Biochemist: The target is an HTH LytTR-type domain-containing protein from an unclassified Sphingomonas, and the binder is an 89-residue minibinder.

Target sequence: MDFWVPYRGSVIRLATDRIERIEAERDYIRIIGEGRSYLLRATLGDMESRLASQSFVRIHRSTVIDLTRIKGMRHVGAGAWVVIDADDTERPVGRNYLSGIRHRLRL

Starting binder: MLKGNIEIEYYFDGKGPDFKSKKDGITIRIIYRNKDGKIEGDRKVKVDDPDKFKEYIDALIVAVENNDEKAVLKLLKKIDKLIEKYEKR

Predicted complex (target, then binder):
């Protein structure tokens, strides 16, 4: 599956296997992968639905990530959890998304 | 009273959670941090069947969140015994 996204005044084809994560930014989403990002007027919910058959999972109201990049989870106290990205970046898990991601990770 | 914080960490020892996770195992790490946030110690175990450990780990998380020092110490002792038993197999 591929996406057509604006980039530098053009429209380019972005393969979903190059997407690492997607972040919400007000009325836009930012698609992030391979050292680049692409700003698209869309909702995170719409993107989550379009990627539902793929390896993407919502971890936060503002974050969808490729499940295959998650190398771990950590409970950091006070009900707070993070996922550990393949690059060791720790990304917060929203309270409403915790049970879903734990189920997907079989934890 | 606990003088620091206790964190629980899961690592997938394979290529990711859906790929070979049970076959390659899961590393469970219990991390002890001091009040300054520095790691004072940890306890690790690699398991291929985490179900029993998950029960004790989830209970430990609840005890930590409730600041129930007695429950935390009791659960850590139980987890230590379970690790010893598991590694002896």

How does the binder sit?

Structural biologist: All structures and binding outcomes here are computed, not measured. The binder's first strand pairs with a target strand: Ile8, Tyr10 and Phe12 make backbone hydrogen bonds to target His75, Met73 and Lys71, respectively. From the binder's first helix, Ile61 rests against target His75 and Trp81, and Asp58 forms a salt bridge with target Arg102.

Biochemist: Does Tyr10Phe make it a weaker binder?

Structural biologist: Not weaker; predicted stronger, in fact. Without its hydroxyl, the ring still lies against target Trp81 and Leu107, a greasy patch that may prefer a less polar partner. Binder Ile8 also reaches that tryptophan, though two salt bridges to target Arg74 disappear. This becomes the parent sequence.

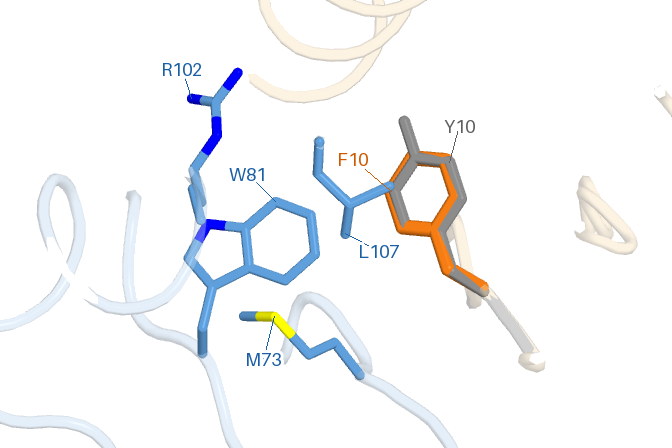
Tyr10Phe, with the old side chain gray, the new one orange, and target Met73, Trp81, Arg102 and Leu107 blue. These views use one predicted model apiece and draw its polar contacts as dashes; the text follows the consensus of the predictions, so the two can differ.

Biochemist: How does Lys20Pro affect the bound state?

Structural biologist: The modelled bound state is about as stable as before. Proline touches target Leu67 from a loop position where lysine had no steady partner, but that brings no clear benefit, so Lys20 stays.

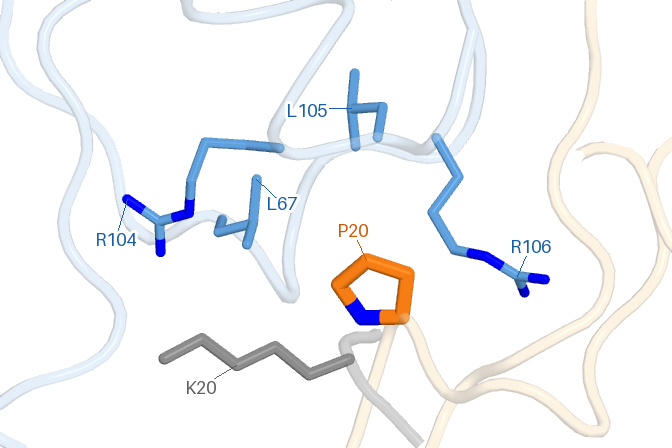
Lys20Pro with target Leu67, Arg104, Leu105 and Arg106.

Biochemist: Is Glu9Leu with Phe19Leu and Asp49Gln a gain-of-binding design?

Structural biologist: Yes, it gains predicted binding. Leu9 only grazes target Met73, Arg74 and Ile84, where glutamate leaned on the arginine. In the loops, position 19 leaves target Leu67 and Leu105, and position 49 loses its salt bridge to target Arg106. Binder Ile6 and Ile61 gain contacts with target His75, but the contacts don't readily explain the improvement. All three mutations enter the parent sequence.

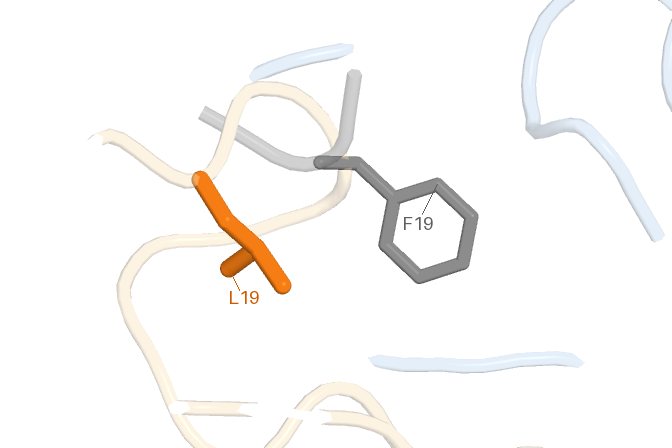
Phe19Leu, with the old binder laid onto the new pose.

Biochemist: Sort Ile6Leu, Leu9Glu and Ile61Leu together: stronger, weaker or no change?

Structural biologist: A much weaker binder, by prediction. Position 6 loses its backbone hydrogen bond to target His75, and Glu9 settles against target Arg74. On the helix, Leu61 keeps target Trp81 but releases the histidine. A looser hold there may matter, though no mutation is isolated.

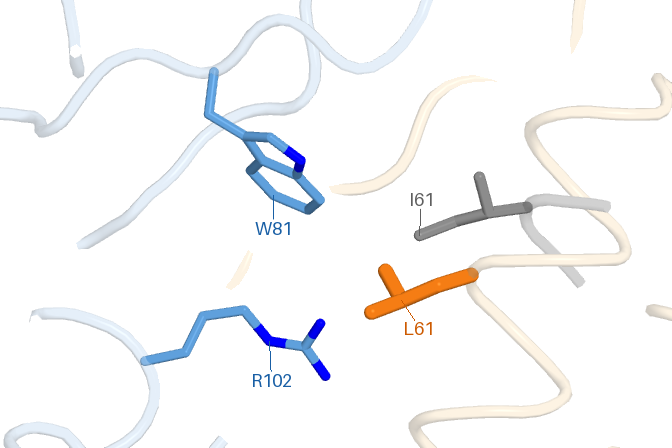
Ile61Leu with target Trp81 and Arg102, the old binder laid onto the new pose.

Biochemist: Rate Glu7Ala, Ile8Val and Pro17Met together: helps, hurts or neutral?

Structural biologist: Hurts badly in the prediction, leaving no reliable pose. In the parent sequence, Glu7 skims target His75, Ile8 presses against it, and loop residue Pro17 nestles against target Leu67, Thr68 and Leu105. A shorter valine or a less rigid loop could undermine that fit.

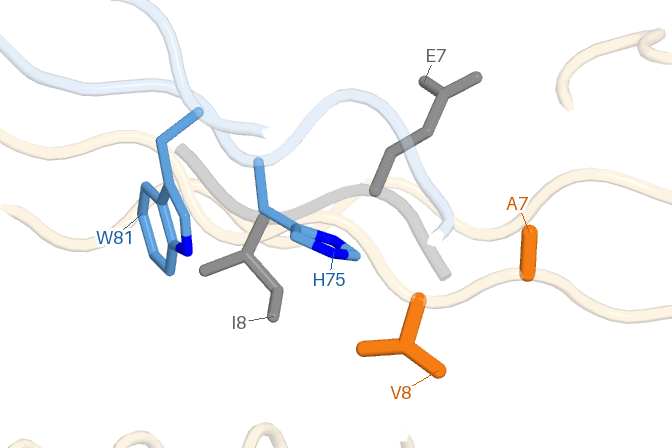
Ile8Val and Glu7Ala laid onto the earlier pose, with target His75 and Trp81.

Biochemist: How does Ile6Leu alone bind compared with the parent sequence?

Structural biologist: It is expected to bind about equally well. Leucine keeps the hydrogen bond to target His75 and adds packing there. That bond uses the binder's backbone, which may explain the tolerance. Ile6 stays.

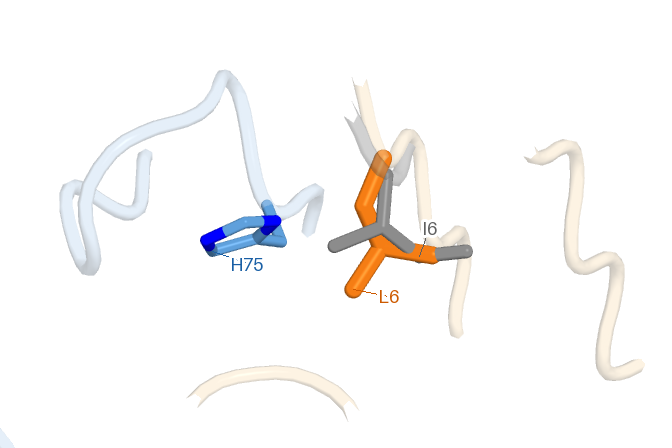
Ile6Leu beside target His75.

Biochemist: Do Ile6Glu, Phe10Ile and Phe12His make a weaker binder?

Structural biologist: Yes, far weaker as modelled, with no trustworthy placement. Previously, Ile6 bonded to target His75, Phe10 covered target Trp81 and Leu107, and Phe12 met target Lys71, Gly72, Leu105 and Leu107. Trading both rings for smaller or more polar groups plausibly strips away hydrophobic packing.

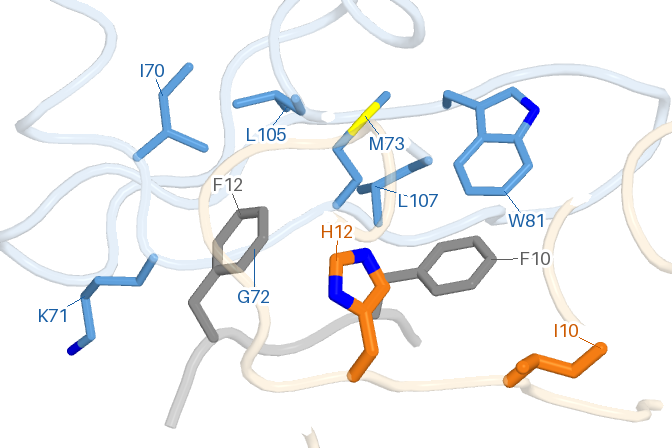
Phe10Ile and Phe12His laid onto the earlier pose, with target residues including Trp81, Leu105 and Leu107.

Biochemist: What do Ile8Leu, Gly16His and Glu65Met do to the bound state?

Structural biologist: The computed bound state is greatly destabilised. Leu8 keeps its strand pairing, but its side chain trades target His75 for Trp81. Met65 moves from target Ala78 onto both rings, while His16, like the glycine, hardly reaches target Thr68. Binder Ile6 and Ile61 lose target His75, so the new packing may displace better contacts.

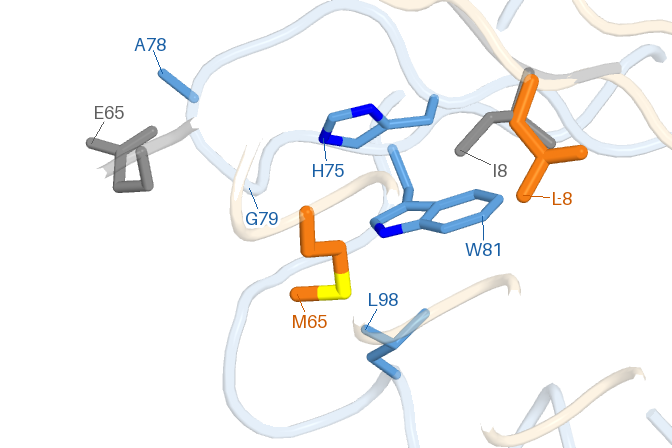
Ile8Leu and Glu65Met with target residues including His75, Ala78 and Trp81.

Biochemist: Does Glu7Arg with Tyr11Asn and Pro17Ala gain binding?

Structural biologist: No, predicted binding falls sharply, and no dependable pose emerges. Glu7 made little contact, but Tyr11 lay along target Lys71, and Pro17 against target Leu67, Thr68 and Leu105. Smaller replacements may leave those surfaces uncovered.

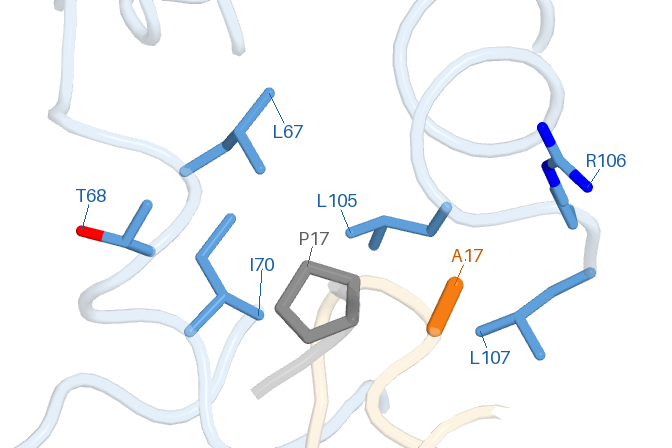
Pro17Ala laid onto the earlier pose, with target residues including Leu67, Thr68 and Leu105.

Biochemist: Which bin takes Glu7Tyr with Leu9Glu and Leu19Phe: stronger, weaker or unchanged?

Structural biologist: Weaker, as predicted. From positions that had little or no contact, Tyr7 reaches target Val76, Glu9 meets target Arg74, and Phe19 brushes target Arg104. However, Ile6's hydrogen bond and Ile8's packing with target His75 vanish, perhaps outweighing those additions.

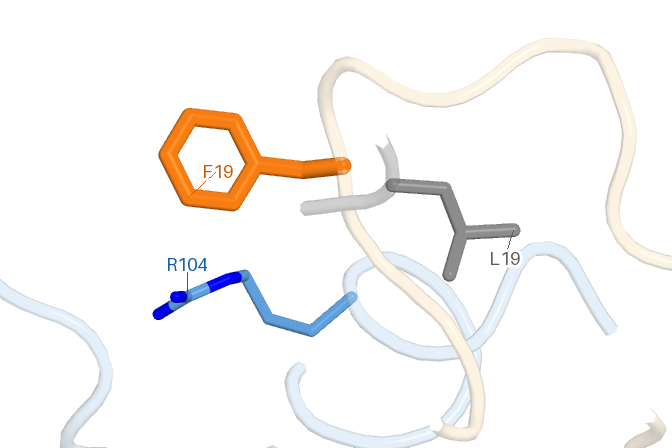
Leu19Phe with target Arg104, the old binder laid onto the new pose.

Biochemist: Does combining Leu9Phe, Phe10Leu and Glu65Gln help, hurt or do neither?

Structural biologist: It hurts computed binding severely. Phe9 leans on target Arg74, and Gln65 exchanges target Ala78 for His75 and a hydrogen bond to target Trp81. Leu10 keeps phenylalanine's partners, though it may cover them less well than a flat ring. Again, Ile6 and Ile8 loosen their hold on target His75.

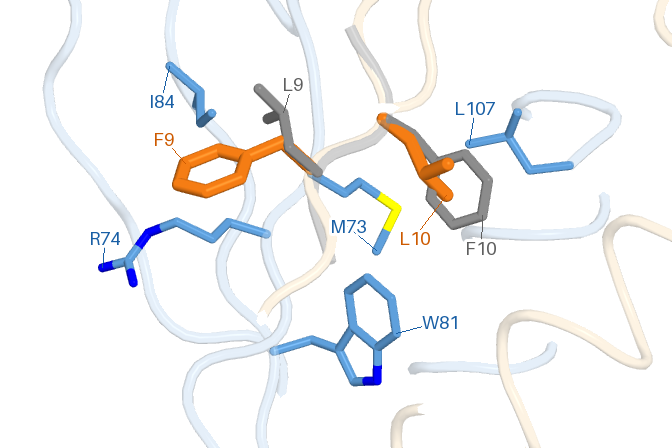
Phe10Leu and Leu9Phe with target Met73, Arg74, Trp81, Ile84 and Leu107.

Biochemist: How does the Leu9Ile, Phe12His and Ile26Thr design compare with the parent sequence?

Structural biologist: It is predicted to bind far more weakly, in a shifted pose. His12 hydrogen-bonds to the backbone of target Leu105 but gives up packing with target Lys71, Gly72 and Leu107, probably a poor exchange. Ile9 meets target Arg74, while position 26, on the second strand, grazes target Arg106 instead of Leu107.

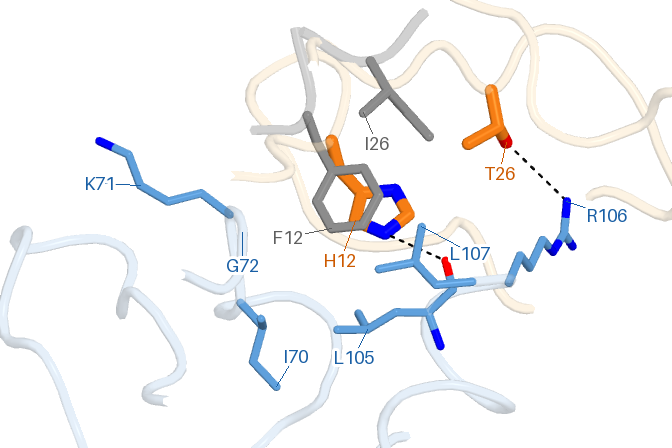
Phe12His and Ile26Thr with target residues including Lys71, Leu105, Arg106 and Leu107.

Biochemist: Would Tyr11Glu, Phe12Val and Pro17Val weaken binding?

Structural biologist: Yes, drastically in the prediction, with no credible pose to inspect. Tyr11 and Phe12 shared target Lys71, while Phe12 and Pro17 shared target Leu105. Valine is hydrophobic but lacks phenylalanine's reach and proline's constraint, so this cluster may come apart.

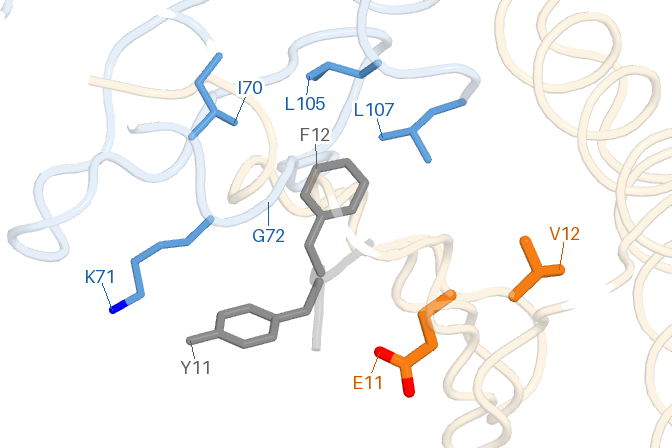
Phe12Val and Tyr11Glu laid onto the earlier pose, with target residues including Lys71, Leu105 and Leu107.

Biochemist: How would you characterise the impact of Gly16Thr?

Structural biologist: The modelled bound state is destabilised. Glycine skimmed target Thr68 and Ile70, and threonine sits more fully against the former. The contacts don't explain the loss; perhaps the loop needs glycine's backbone freedom.

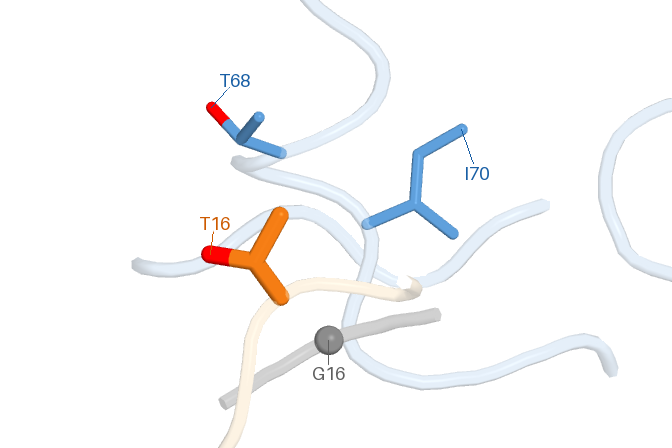
Gly16Thr beside target Thr68 and Ile70.

Biochemist: Is Lys20Pro a gain-of-binding mutation in the present parent sequence?

Structural biologist: No, it loses predicted binding. Neither residue holds the target here, but the pose shifts, and Ile6, Ile8 and Ile61 each lose a contact with target His75. Since this mutation is neutral in the earlier background, its effect apparently depends on the surrounding sequence.

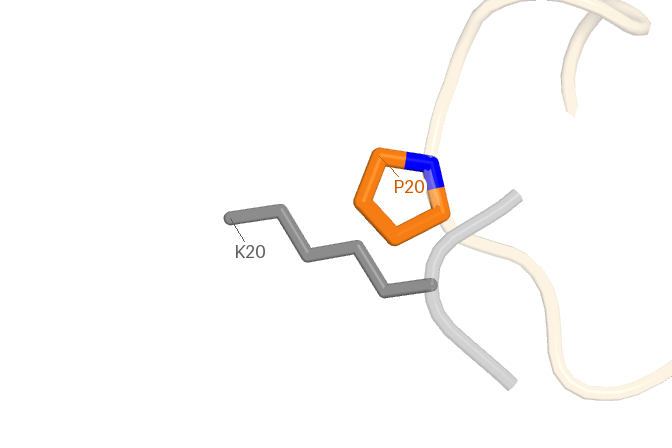
Lys20Pro, with the old binder laid onto the new pose.

Biochemist: Stronger, weaker or no change for Glu7Met with Leu9Thr and Glu65Asp?

Structural biologist: Weaker, as computed. Met7 and Thr9 turn glancing contacts into packing on target Arg74, with threonine adding a hydrogen bond. Asp65 leaves target Ala78 to bond with target His75. Lost packing may cost more: Ile8 against that histidine, Pro17 against target Leu67, and Lys54 against target Leu107.

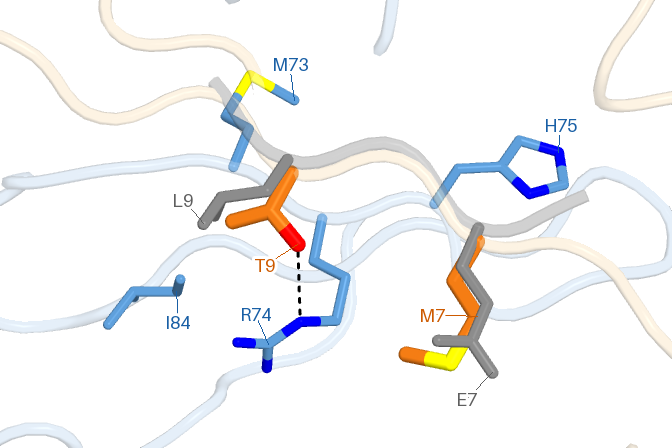
Leu9Thr and Glu7Met with target Met73, Arg74, His75 and Ile84.

Biochemist: Rate Leu9Glu alone: helps, hurts or neutral?

Structural biologist: Hurts, by prediction. Glutamate lies against target Arg74, which leucine only brushed, yet forms no salt bridge. Meanwhile, Ile6 loses target His75, and Pro17 loses target Leu67 and Leu105. Leucine's advantage may therefore lie in how the whole binder seats.

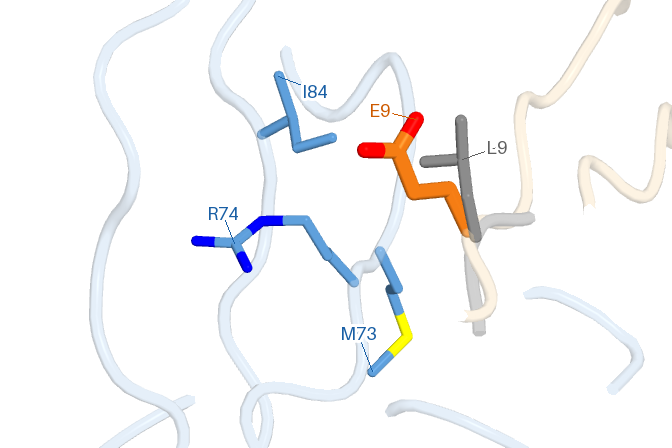
Leu9Glu with target Met73, Arg74 and Ile84.

Biochemist: How does Ile8Leu alone compare with the parent sequence?

Structural biologist: It is expected to bind more weakly. The backbone pairing survives, but the side chain switches from target His75 to Trp81, and binder Ile6 and Ile61 lose the histidine too. Isoleucine's branching near the backbone probably suits this strand position better.

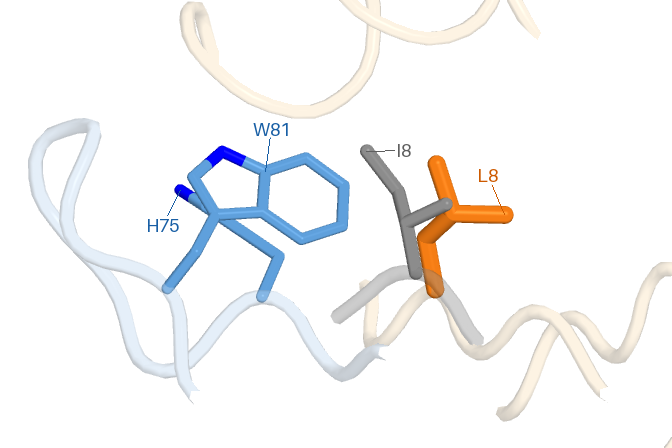
Ile8Leu with target His75 and Trp81.

Biochemist: Do Ile6Tyr, Phe12Met and Glu65Gln make a weaker binder?

Structural biologist: Yes, far weaker in the prediction, without a convincing pose. Ile6 bonded to target His75, Glu65 touched target Ala78, and Phe12 spanned target Leu105 and Leu107. Flexible methionine may replace that ring poorly, though the blame can't be apportioned.

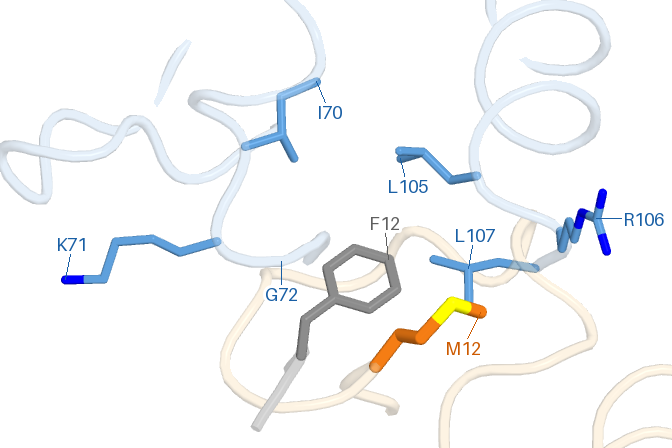
Phe12Met laid onto the earlier pose, with target residues including Gly72, Leu105 and Leu107.

Biochemist: Which design is best overall?

Structural biologist: The one carrying Glu9Leu, Tyr10Phe, Phe19Leu and Asp49Gln. It is predicted to bind far better than the start, with a confidently modelled interface.

Final sequence: MLKGNIEILFYFDGKGPDLKSKKDGITIRIIYRNKDGKIEGDRKVKVDQPDKFKEYIDALIVAVENNDEKAVLKLLKKIDKLIEKYEKR

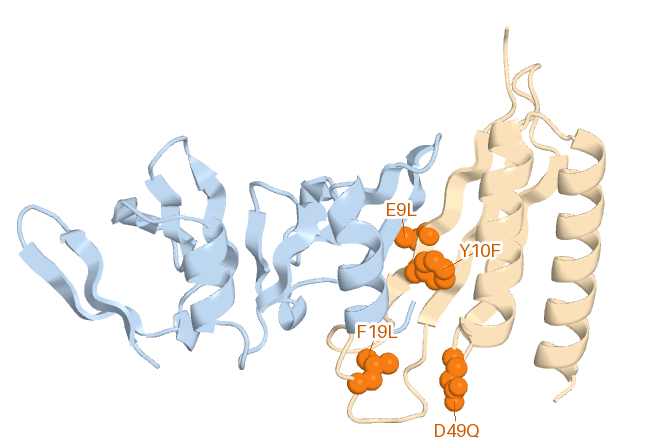
The final complex, with the target pale blue, the binder pale orange, and side chains that differ from the start as orange spheres.

Biochemist: So what does this target want from a binder?

Structural biologist: The predictions favor a strand paired with target Lys71, Met73 and His75, presenting hydrophobic side chains. Single mutations support isoleucine over leucine at binder position 8, leucine over glutamate at 9, phenylalanine over tyrosine at 10, and glycine over threonine at 16. Phe12 and Pro17, around target Leu105, and Ile61, against target His75 and Trp81, also look worth keeping, although that evidence comes from combined mutations. Binder Asp58 supplies a salt bridge to target Arg102, and position 6 tolerates leucine.

The predictions disfavor designs that give up the phenylalanine rings for smaller or more polar groups, replace the loop's glycine or proline, or loosen the cluster around target His75. Extra contacts with target Arg74 bring no evident reward.